Scientist: The target is a DUF3887 domain-containing protein from an unclassified Flavobacterium.

Its sequence: MKLKLLLFLAVPFFIACNSNVTKGGLKQDERAAEAVGGWLYYYSMNKNYDSIYNLMGDDYFAKSSKEKLKNYLLEKEAKLGEIKTFEIKDWQKNTSTDESNADAHYVLKYNVEYANGKSEEILYLSKEGKDLKITDYKVIAAGL

The starting design, a 66-residue minibinder: NESEEEIKERIIRILRRIKDELEELIDALEEAEEEDDDSEEVEELRDALFIIKIRVQMLIRKLENQ

Co-folded model of the target and the binder:
């Protein structure tokens, strides 16, 4: 099987995952939420903690701190090792009963593979002004 | 007759080239956003390309870890 044929088949699959773009902002916000999750793991793999803090919103820091977050991430790495892969498992959008997008909350679930184990990880996001911010981050793995 | 390992290595090399091209496009879009901070279309495209880049990177890692 030629390699160009494999790439041709894979590229439409990735594009099809994003094919539900709609004007009016709803699909834009869903894509932005997935991008925030991607940035979280990208910065985590590069140990760029300052950039991780910038992904977190005021609601996250109302119940935690930069020091607590860094210690949590260091404990995760100590027990599970470095991140090998991550993949979105599921996502949900929860809105109020009105039609406003201002109160939208996103829940992204990931399957994450580490050098020493696997975890299920959950990101909670909501808008702060124009930007989606992480409001909670939970890691579900043995020994954490 | 190419082995499975040789095919895998070739796929990885091509995926890395795709990832590099996506990085260049994302950089260009980020520069465009600095000039026009209110462009929703540019932001949407940047986010879409970044998601694709991340998925390509994860595929590369899965192939390397087999």
């Amino acid at each position: 099987m030629k390699l160009k044929l494999l790439l041709f088949l894979a590229v439409p699959f990735f594009i099809a995952c994003n094919s539900n773009v709609t004007k009016g902002g709803l699909k834009q916000d869903e894509r932005a939420a997935e991008a925030v999750g991607g940035w979280l793991y990208y910065y985590s793999m590069n140990k760029n903690y300052d950039s991780i803090y910038n992904l977190m919103g005021d609601d996250y820091f109302a119940k935690s701190s930069k020091e607590k977050l860094k210690n949590y991430l260091l404990e995760k790495e100590a027990k599970l090792g470095e991140i090998k892969t991550f993949e979105i498992k599921d996502w949900q959008k929860n809105t109020s009963t009105d039609e406003s997008n201002a109160d939208a909350h996103y829940v992204l679930k990931y399957n994450v593979e580490y050098a020493n184990g696997k975890s299920e990880e959950i990101l909670y996001l909501s808008k702060e002004g124009k930007d989606l911010k992480i409001t909670d981050y939970k890691v579900i793995a043995a020994g954490l | 007759n190419e082995s499975e390992e040789e095919i895998k290595e070739r796929i990885i090399r091509i995926l890395r080239r795709i990832k590099d091209e996506l990085e260049e496009l994302i950089d260009a879009l980020e520069e465009a956003e600095e000039e026009d901070d209110d462009s929703e279309e540019v932001e949407e495209l940047r986010d879409a390309l970044f998601i694709i880049k991340i998925r390509v990177q994860m595929l590369i890692r899965k192939l390397e870890n087999q």

Where is the site?

Colleague: The binder's second helix lies against a helical stretch of the target, from Gln28 to Met45, and a strand around Phe86. Every structure and every effect on binding here is computed, not measured.

Scientist: How would binding shift if the binder took on isoleucine 54 to phenylalanine?

Colleague: It would likely weaken. Ile54, in the second helix, rests against the target's Phe86, and with Phe54 the binder cannot be placed reliably. The rigid ring may fit poorly there.

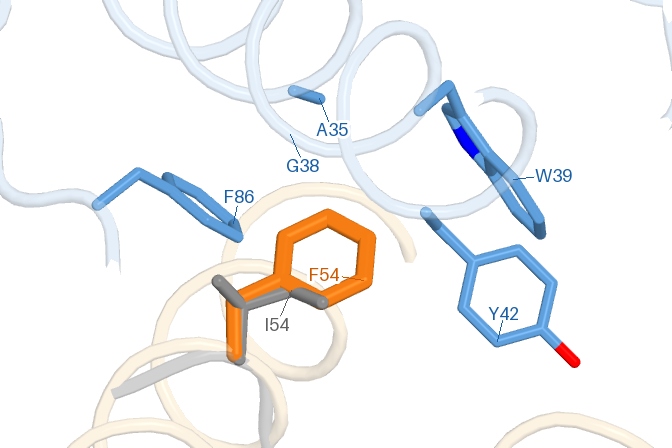
Isoleucine 54 (gray) to phenylalanine (orange), overlaid on the earlier pose, with target Ala35, Gly38, Trp39, Tyr42 and Phe86 in blue. In every panel, a dashed line is a polar contact in that particular model; the description keeps to bonds found in a majority of the models.

Scientist: Does isoleucine 52 to valine, with isoleucine 54 to valine, make a better binder?

Colleague: No, a worse one is predicted, with an uncertain pose. Ile52 has no lasting target contact, so shortening Ile54 beside the target's Phe86 is the likelier cause, though this step cannot separate them.

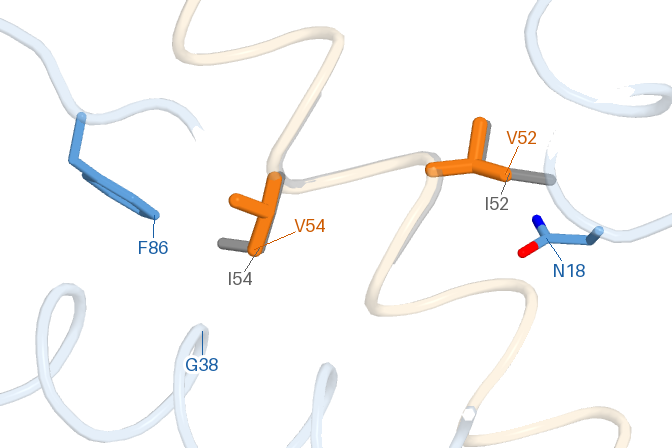
Isoleucines 52 and 54 to valine, overlaid on the earlier pose near target Gly38 and Phe86.

Scientist: Would isoleucine 11 to valine plus lysine 62 to glutamate be worth keeping?

Colleague: No, predicted binding declines sharply, and no dependable pose emerges. Ile11, in the first helix, has no steady partner on the target, but Lys62 forms a salt bridge with target Glu87. Glutamate would plausibly turn that attraction into repulsion.

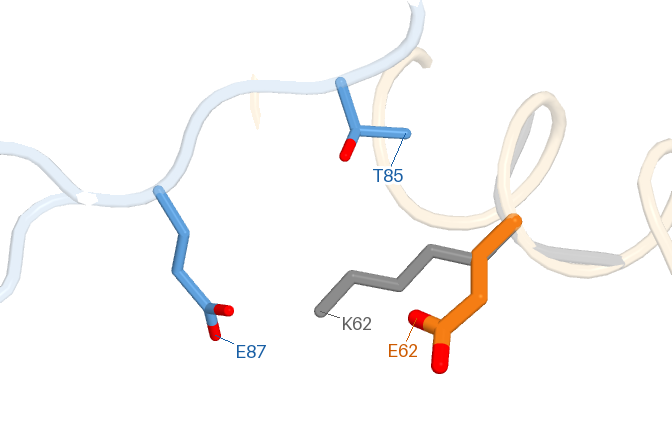
Lysine 62 to glutamate, overlaid on the earlier pose near target Thr85 and Glu87.

Scientist: True or false: the glutamate 40 to glutamine variant binds less tightly than the current lead, still our starting design.

Colleague: False; modelled binding is roughly equal. Glu40 only grazes the target's Gln28, while glutamine sits against it and makes a hydrogen bond. That bond may merely replace one with water. Neutral replacements like this are not carried forward.

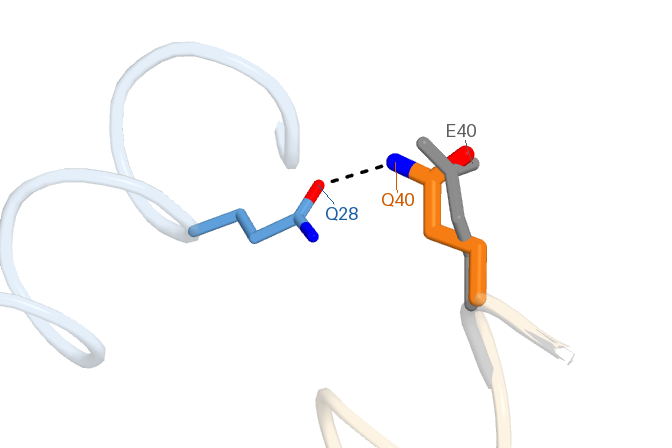
Glutamate 40 to glutamine, beside target Gln28.

Scientist: What happens to affinity with phenylalanine 50 to threonine?

Colleague: Predicted affinity falls steeply. Phe50 covers the target's Ala35, Gly38 and Trp39, where two small residues leave room for a ring beside the tryptophan. Small, polar threonine probably cannot fill that space, and the binder's placement becomes doubtful.

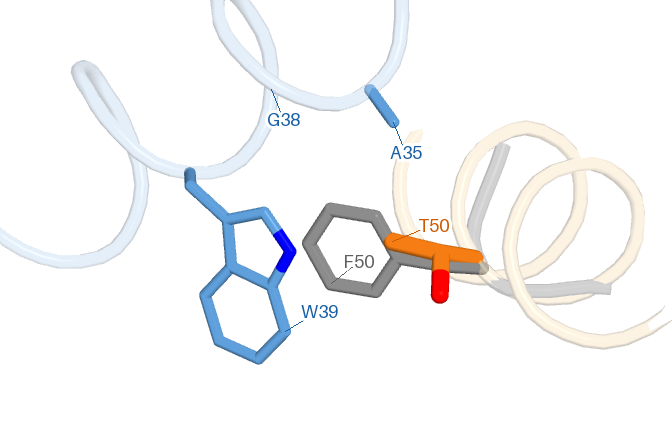
Phenylalanine 50 to threonine, overlaid on the earlier pose near target Ala35, Gly38 and Trp39.

Scientist: Does isoleucine 52 to valine with lysine 62 to phenylalanine hurt binding?

Colleague: Yes, it is predicted to hurt badly, leaving no trustworthy pose. Phenylalanine cannot pair with the target's Glu87. Both replacements of Lys62 remove its positive charge, which suggests the salt bridge matters, although neither comes alone.

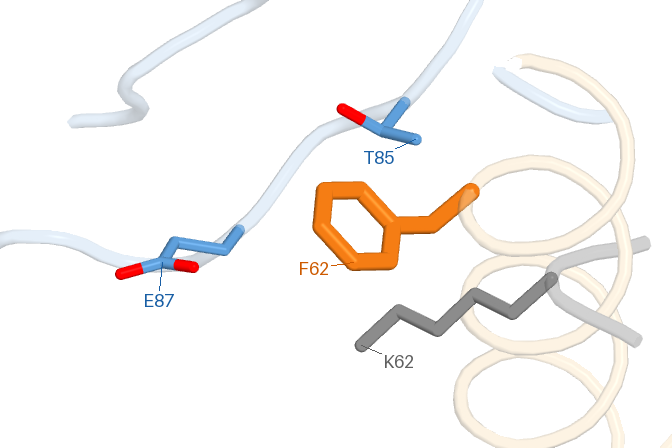
Lysine 62 to phenylalanine, near target Thr85 and Glu87.

Scientist: How would binding shift with isoleucine 51 to lysine?

Colleague: It would probably weaken greatly. Ile51 nestles against the target's Arg31, Glu34 and Ala35, whereas the variant has no clear placement. Charged residues also have nonpolar stems, which isoleucine may exploit; lysine would risk burying a charge near Arg31.

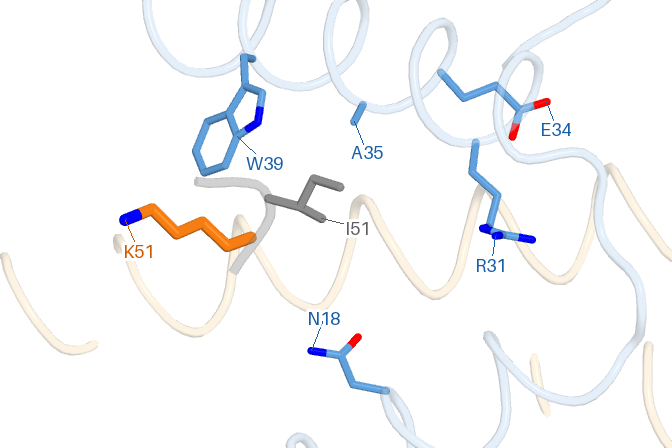
Isoleucine 51 to lysine, near target Arg31, Glu34 and Ala35.

Scientist: Does isoleucine 54 to valine alone make a better binder?

Colleague: No, the prediction is a worse one, again without a reliable pose. This replacement could therefore account for the earlier double-valine result. Isoleucine's extra carbon apparently helps it reach the target's Phe86.

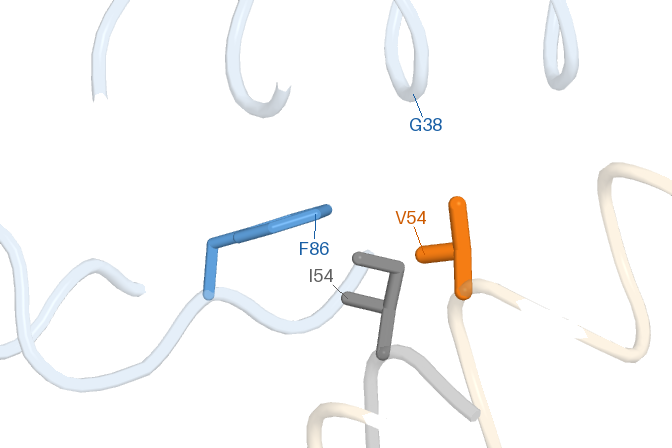
Isoleucine 54 to valine, near target Gly38 and Phe86.

Scientist: Would glutamate 40 to serine be worth keeping?

Colleague: Not especially; computed binding barely changes. Serine, like glutamate, just brushes the target's Gln28. Together with the glutamine step, this suggests a tolerant position at the interface's edge.

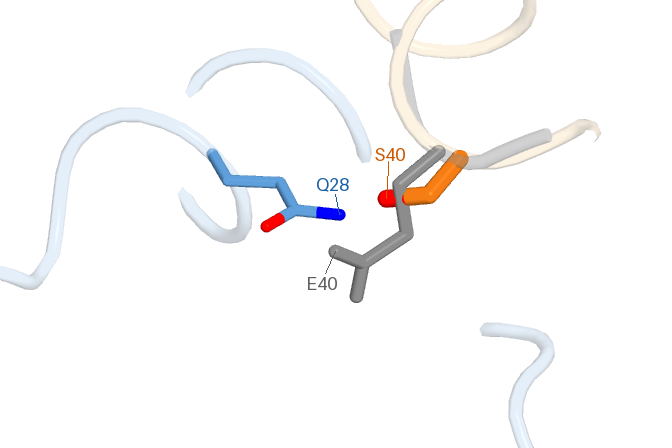
Glutamate 40 to serine near target Gln28, with the old binder overlaid on the new pose.

Scientist: True or false: isoleucine 51 to tryptophan with isoleucine 52 to threonine loosens binding.

Colleague: True, it is expected to be far looser, and the pose is unresolved. Tryptophan may be too bulky for Ile51's place against target Arg31, Glu34 and Ala35. Threonine could also unsettle the binder's helix, so the cause stays open.

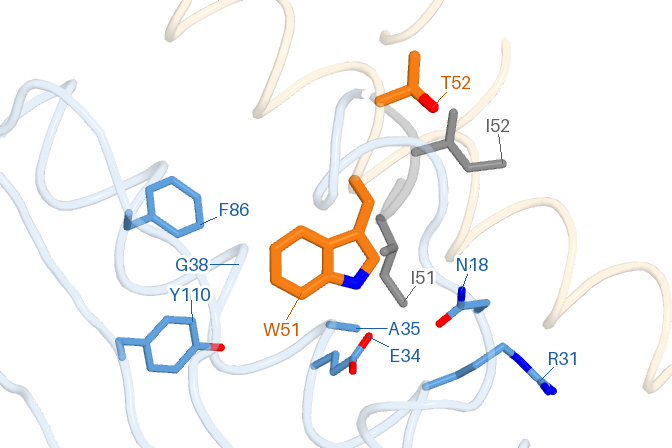
Isoleucine 51 to tryptophan and isoleucine 52 to threonine, near target Arg31, Glu34, Ala35 and Phe86.

Scientist: What happens to affinity with isoleucine 26 to valine?

Colleague: Predicted affinity rises, and this becomes the current lead. Neither side chain at this first-helix position touches the target consistently, so the contacts do not explain the gain.

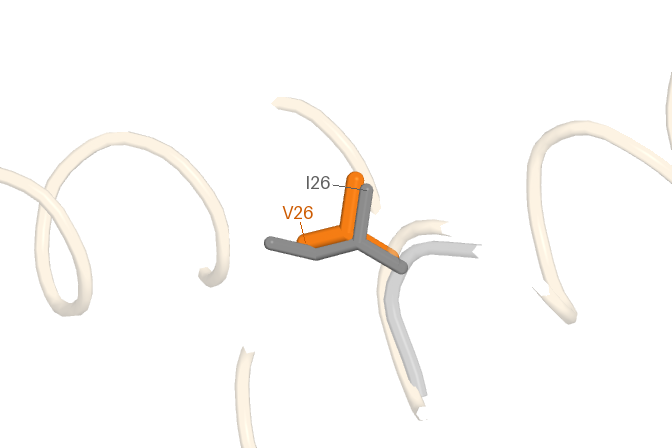
Isoleucine 26 to valine, with the old binder overlaid on the new pose.

Scientist: Does lysine 8 to arginine hurt binding?

Colleague: No, modelled binding is essentially unchanged, although the pose moves. The replacement preserves a positive charge on the first helix, and neither residue engages the target steadily. Lys8 stays.

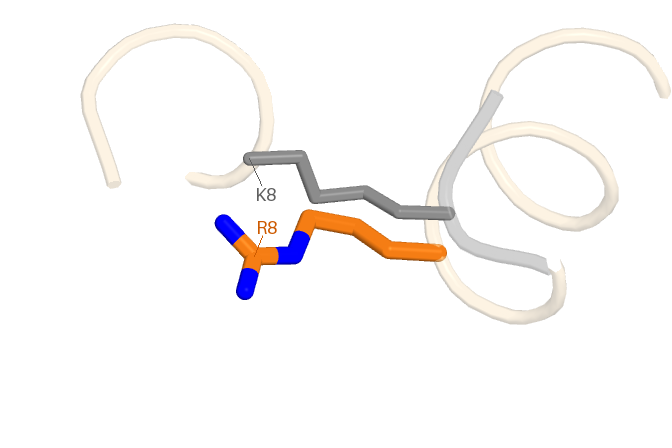
Lysine 8 to arginine, with no target residue close enough to draw.

Scientist: How would binding shift with methionine 58 to leucine?

Colleague: It would likely weaken a great deal. In the current lead, Met58 lies against the target's Met45, Thr85 and Phe86; with leucine, the binder's position is uncertain. Both are hydrophobic, so shape probably matters: flexible, unbranched methionine may reach where leucine cannot.

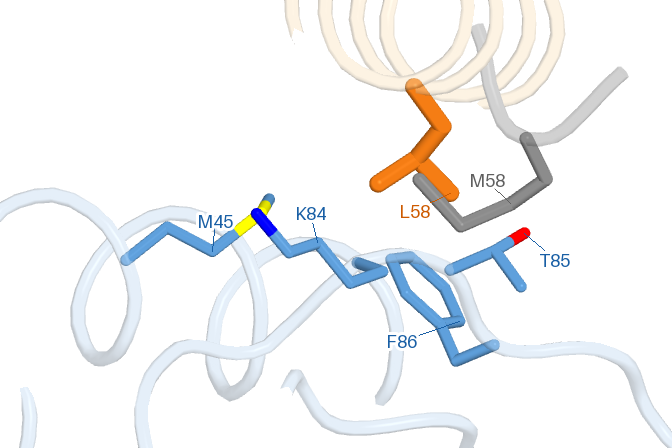
Methionine 58 to leucine, near target Met45, Thr85 and Phe86.

Scientist: Does glutamate 43 to arginine with lysine 53 to phenylalanine make a better binder?

Colleague: Yes, a far better one is predicted, and both join the current lead. Neither original residue holds a target contact. Now Phe53 leans on the target's Tyr42, and Arg43 skims its Lys130. Elsewhere on the binder, Glu23 gains a hydrogen bond to Tyr42, Phe50 reaches that same ring, and Val26 meets target Trp39. Fuller coverage of these aromatic residues may explain the gain, but neither replacement can be credited alone.

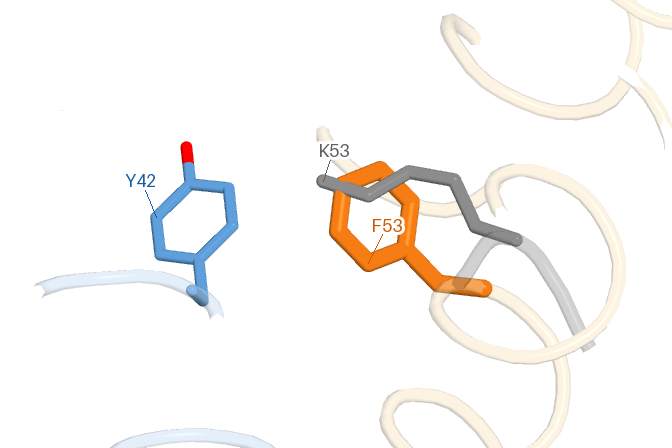
Lysine 53 to phenylalanine, beside target Tyr42.

Scientist: Would phenylalanine 50 to leucine be worth keeping?

Colleague: No, computed binding declines severely. Leucine retains the target's Gly38, Trp39 and Tyr42 but loses Ala35. The binder shifts, its Glu44 no longer resting on target Gln28, nor its Met58 on Met45. New contacts with target Trp39 and Tyr43 evidently do not compensate. As with threonine, the broad ring seems to be what is missing.

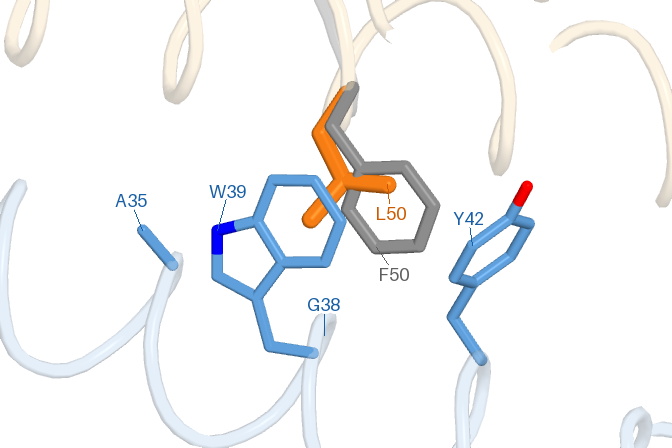
Phenylalanine 50 to leucine near target Ala35, Gly38, Trp39 and Tyr42, with the old binder overlaid on the new pose.

Scientist: True or false: the glutamate 44 to aspartate variant binds less tightly than the current lead.

Colleague: False; it is predicted to bind more tightly, and is kept. Asp44 gives up a hydrogen bond to the target's Gln28, stays against that residue, and gains a salt bridge with target Arg31. The pose adjusts, bringing binder Arg43 against Lys130 and binder Asp47 against Arg31. The shorter side chain may place the same charge more favorably.

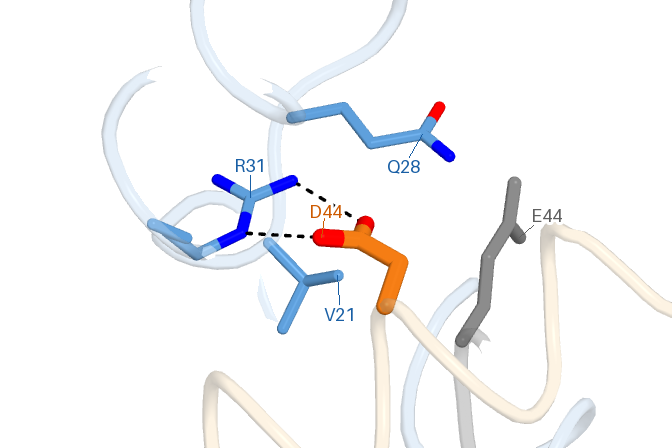
Glutamate 44 to aspartate, near target Val21, Gln28 and Arg31.

Scientist: What happens to affinity with aspartate 38 to glycine?

Colleague: Expected affinity holds steady, so Asp38 stays. This binder loop residue forms a salt bridge with the target's Lys130, which glycine hardly reaches. That bridge apparently contributes little.

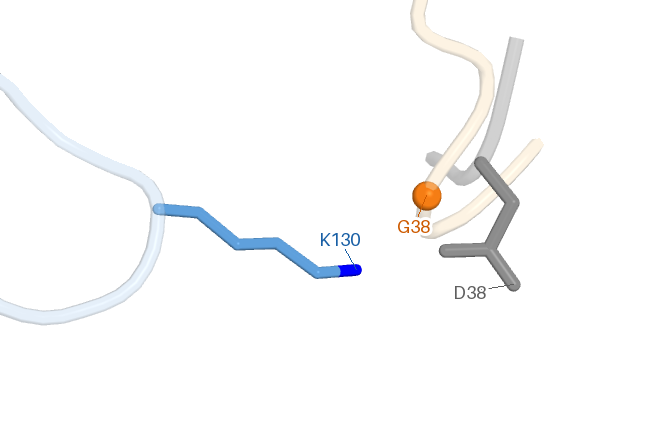
Aspartate 38 to glycine near target Lys130, with the old binder overlaid on the new pose.

Scientist: Does aspartate 38 to glycine with isoleucine 54 to phenylalanine hurt binding?

Colleague: Yes, predicted binding suffers greatly. Phe54 keeps the contacts Ile54 now has with target Gly38, Tyr42 and Phe86, and adds Trp39. Meanwhile, binder positions 38 and 43 lose their hold on target Lys130. The earlier single replacements point toward phenylalanine, though the two may compound each other. Touching more residues need not mean fitting better.

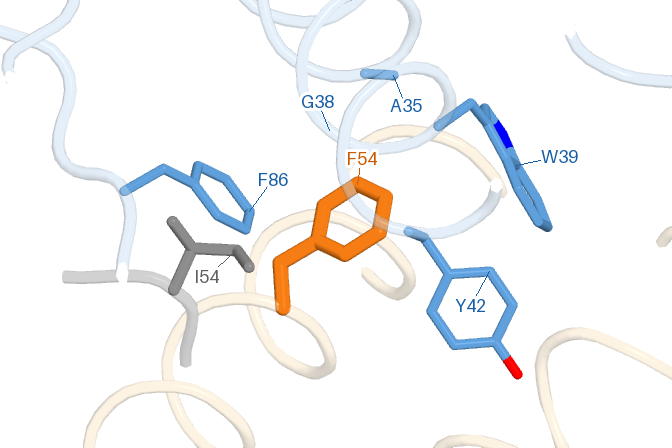
Isoleucine 54 to phenylalanine, near target Gly38, Trp39, Tyr42 and Phe86.

Scientist: How would binding shift with aspartate 47 to asparagine?

Colleague: It would probably not shift, and Asp47 stays. Both residues lie against the target's Arg31 and Ala35, so the charge seems dispensable. Binder Val26 and Arg43 lose their packing against target Trp39 and Lys130, respectively, without evident cost.

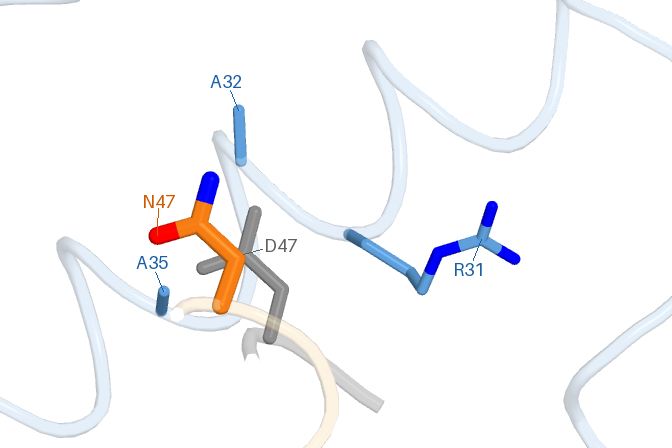
Aspartate 47 to asparagine, near target Arg31, Ala32 and Ala35.

Scientist: Which design is best overall?

Colleague: The one carrying isoleucine 26 to valine, glutamate 43 to arginine, lysine 53 to phenylalanine and glutamate 44 to aspartate. It is predicted to bind far better than the start. In its confidently modelled interface, Arg43 also forms a hydrogen bond to the backbone of target Lys130 and a salt bridge with target Asp131.

Its sequence: NESEEEIKERIIRILRRIKDELEELVDALEEAEEEDDDSEEVRDLRDALFIIFIRVQMLIRKLENQ

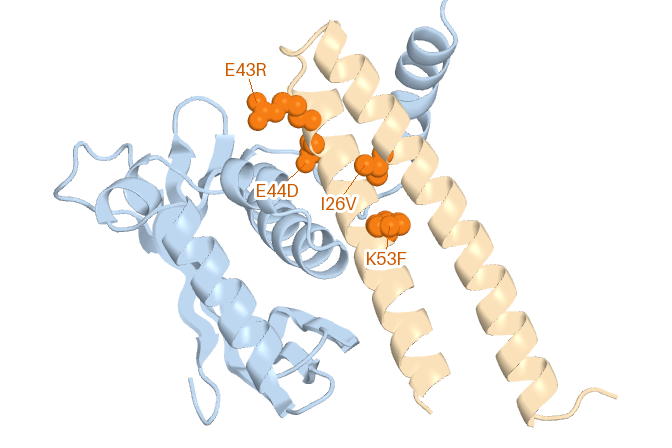
The final complex, with the target pale blue, the binder pale orange and side chains that differ from the start as orange spheres.

Scientist: So what does this target want from a binder?

Colleague: The predictions favor a closely fitted hydrophobic face on the binder's second helix. That means phenylalanine at 50 over target Ala35, Gly38, Trp39 and Tyr42, isoleucine at 51 against Arg31, Glu34 and Ala35, isoleucine at 54 against Phe86, and flexible methionine at 58 beside Met45.

Around that face, they favor a short acid at 44 for target Arg31, probably lysine at 62 for Glu87, and, as a pair, phenylalanine at 53 for Tyr42 with arginine at 43 for Lys130 and Asp131. Binder Arg55 pairs with target Glu34, and binder Arg61 bonds to the backbone of Ile83 and Lys84, but their importance is untested.

Binder positions 8, 38, 40 and 47 tolerate the single replacements tried. The predictions argue against shrinking Phe50, resizing Ile54, branching Met58 or putting lysine at 51, and probably against adding bulk at 51 or removing the positive charge at 62.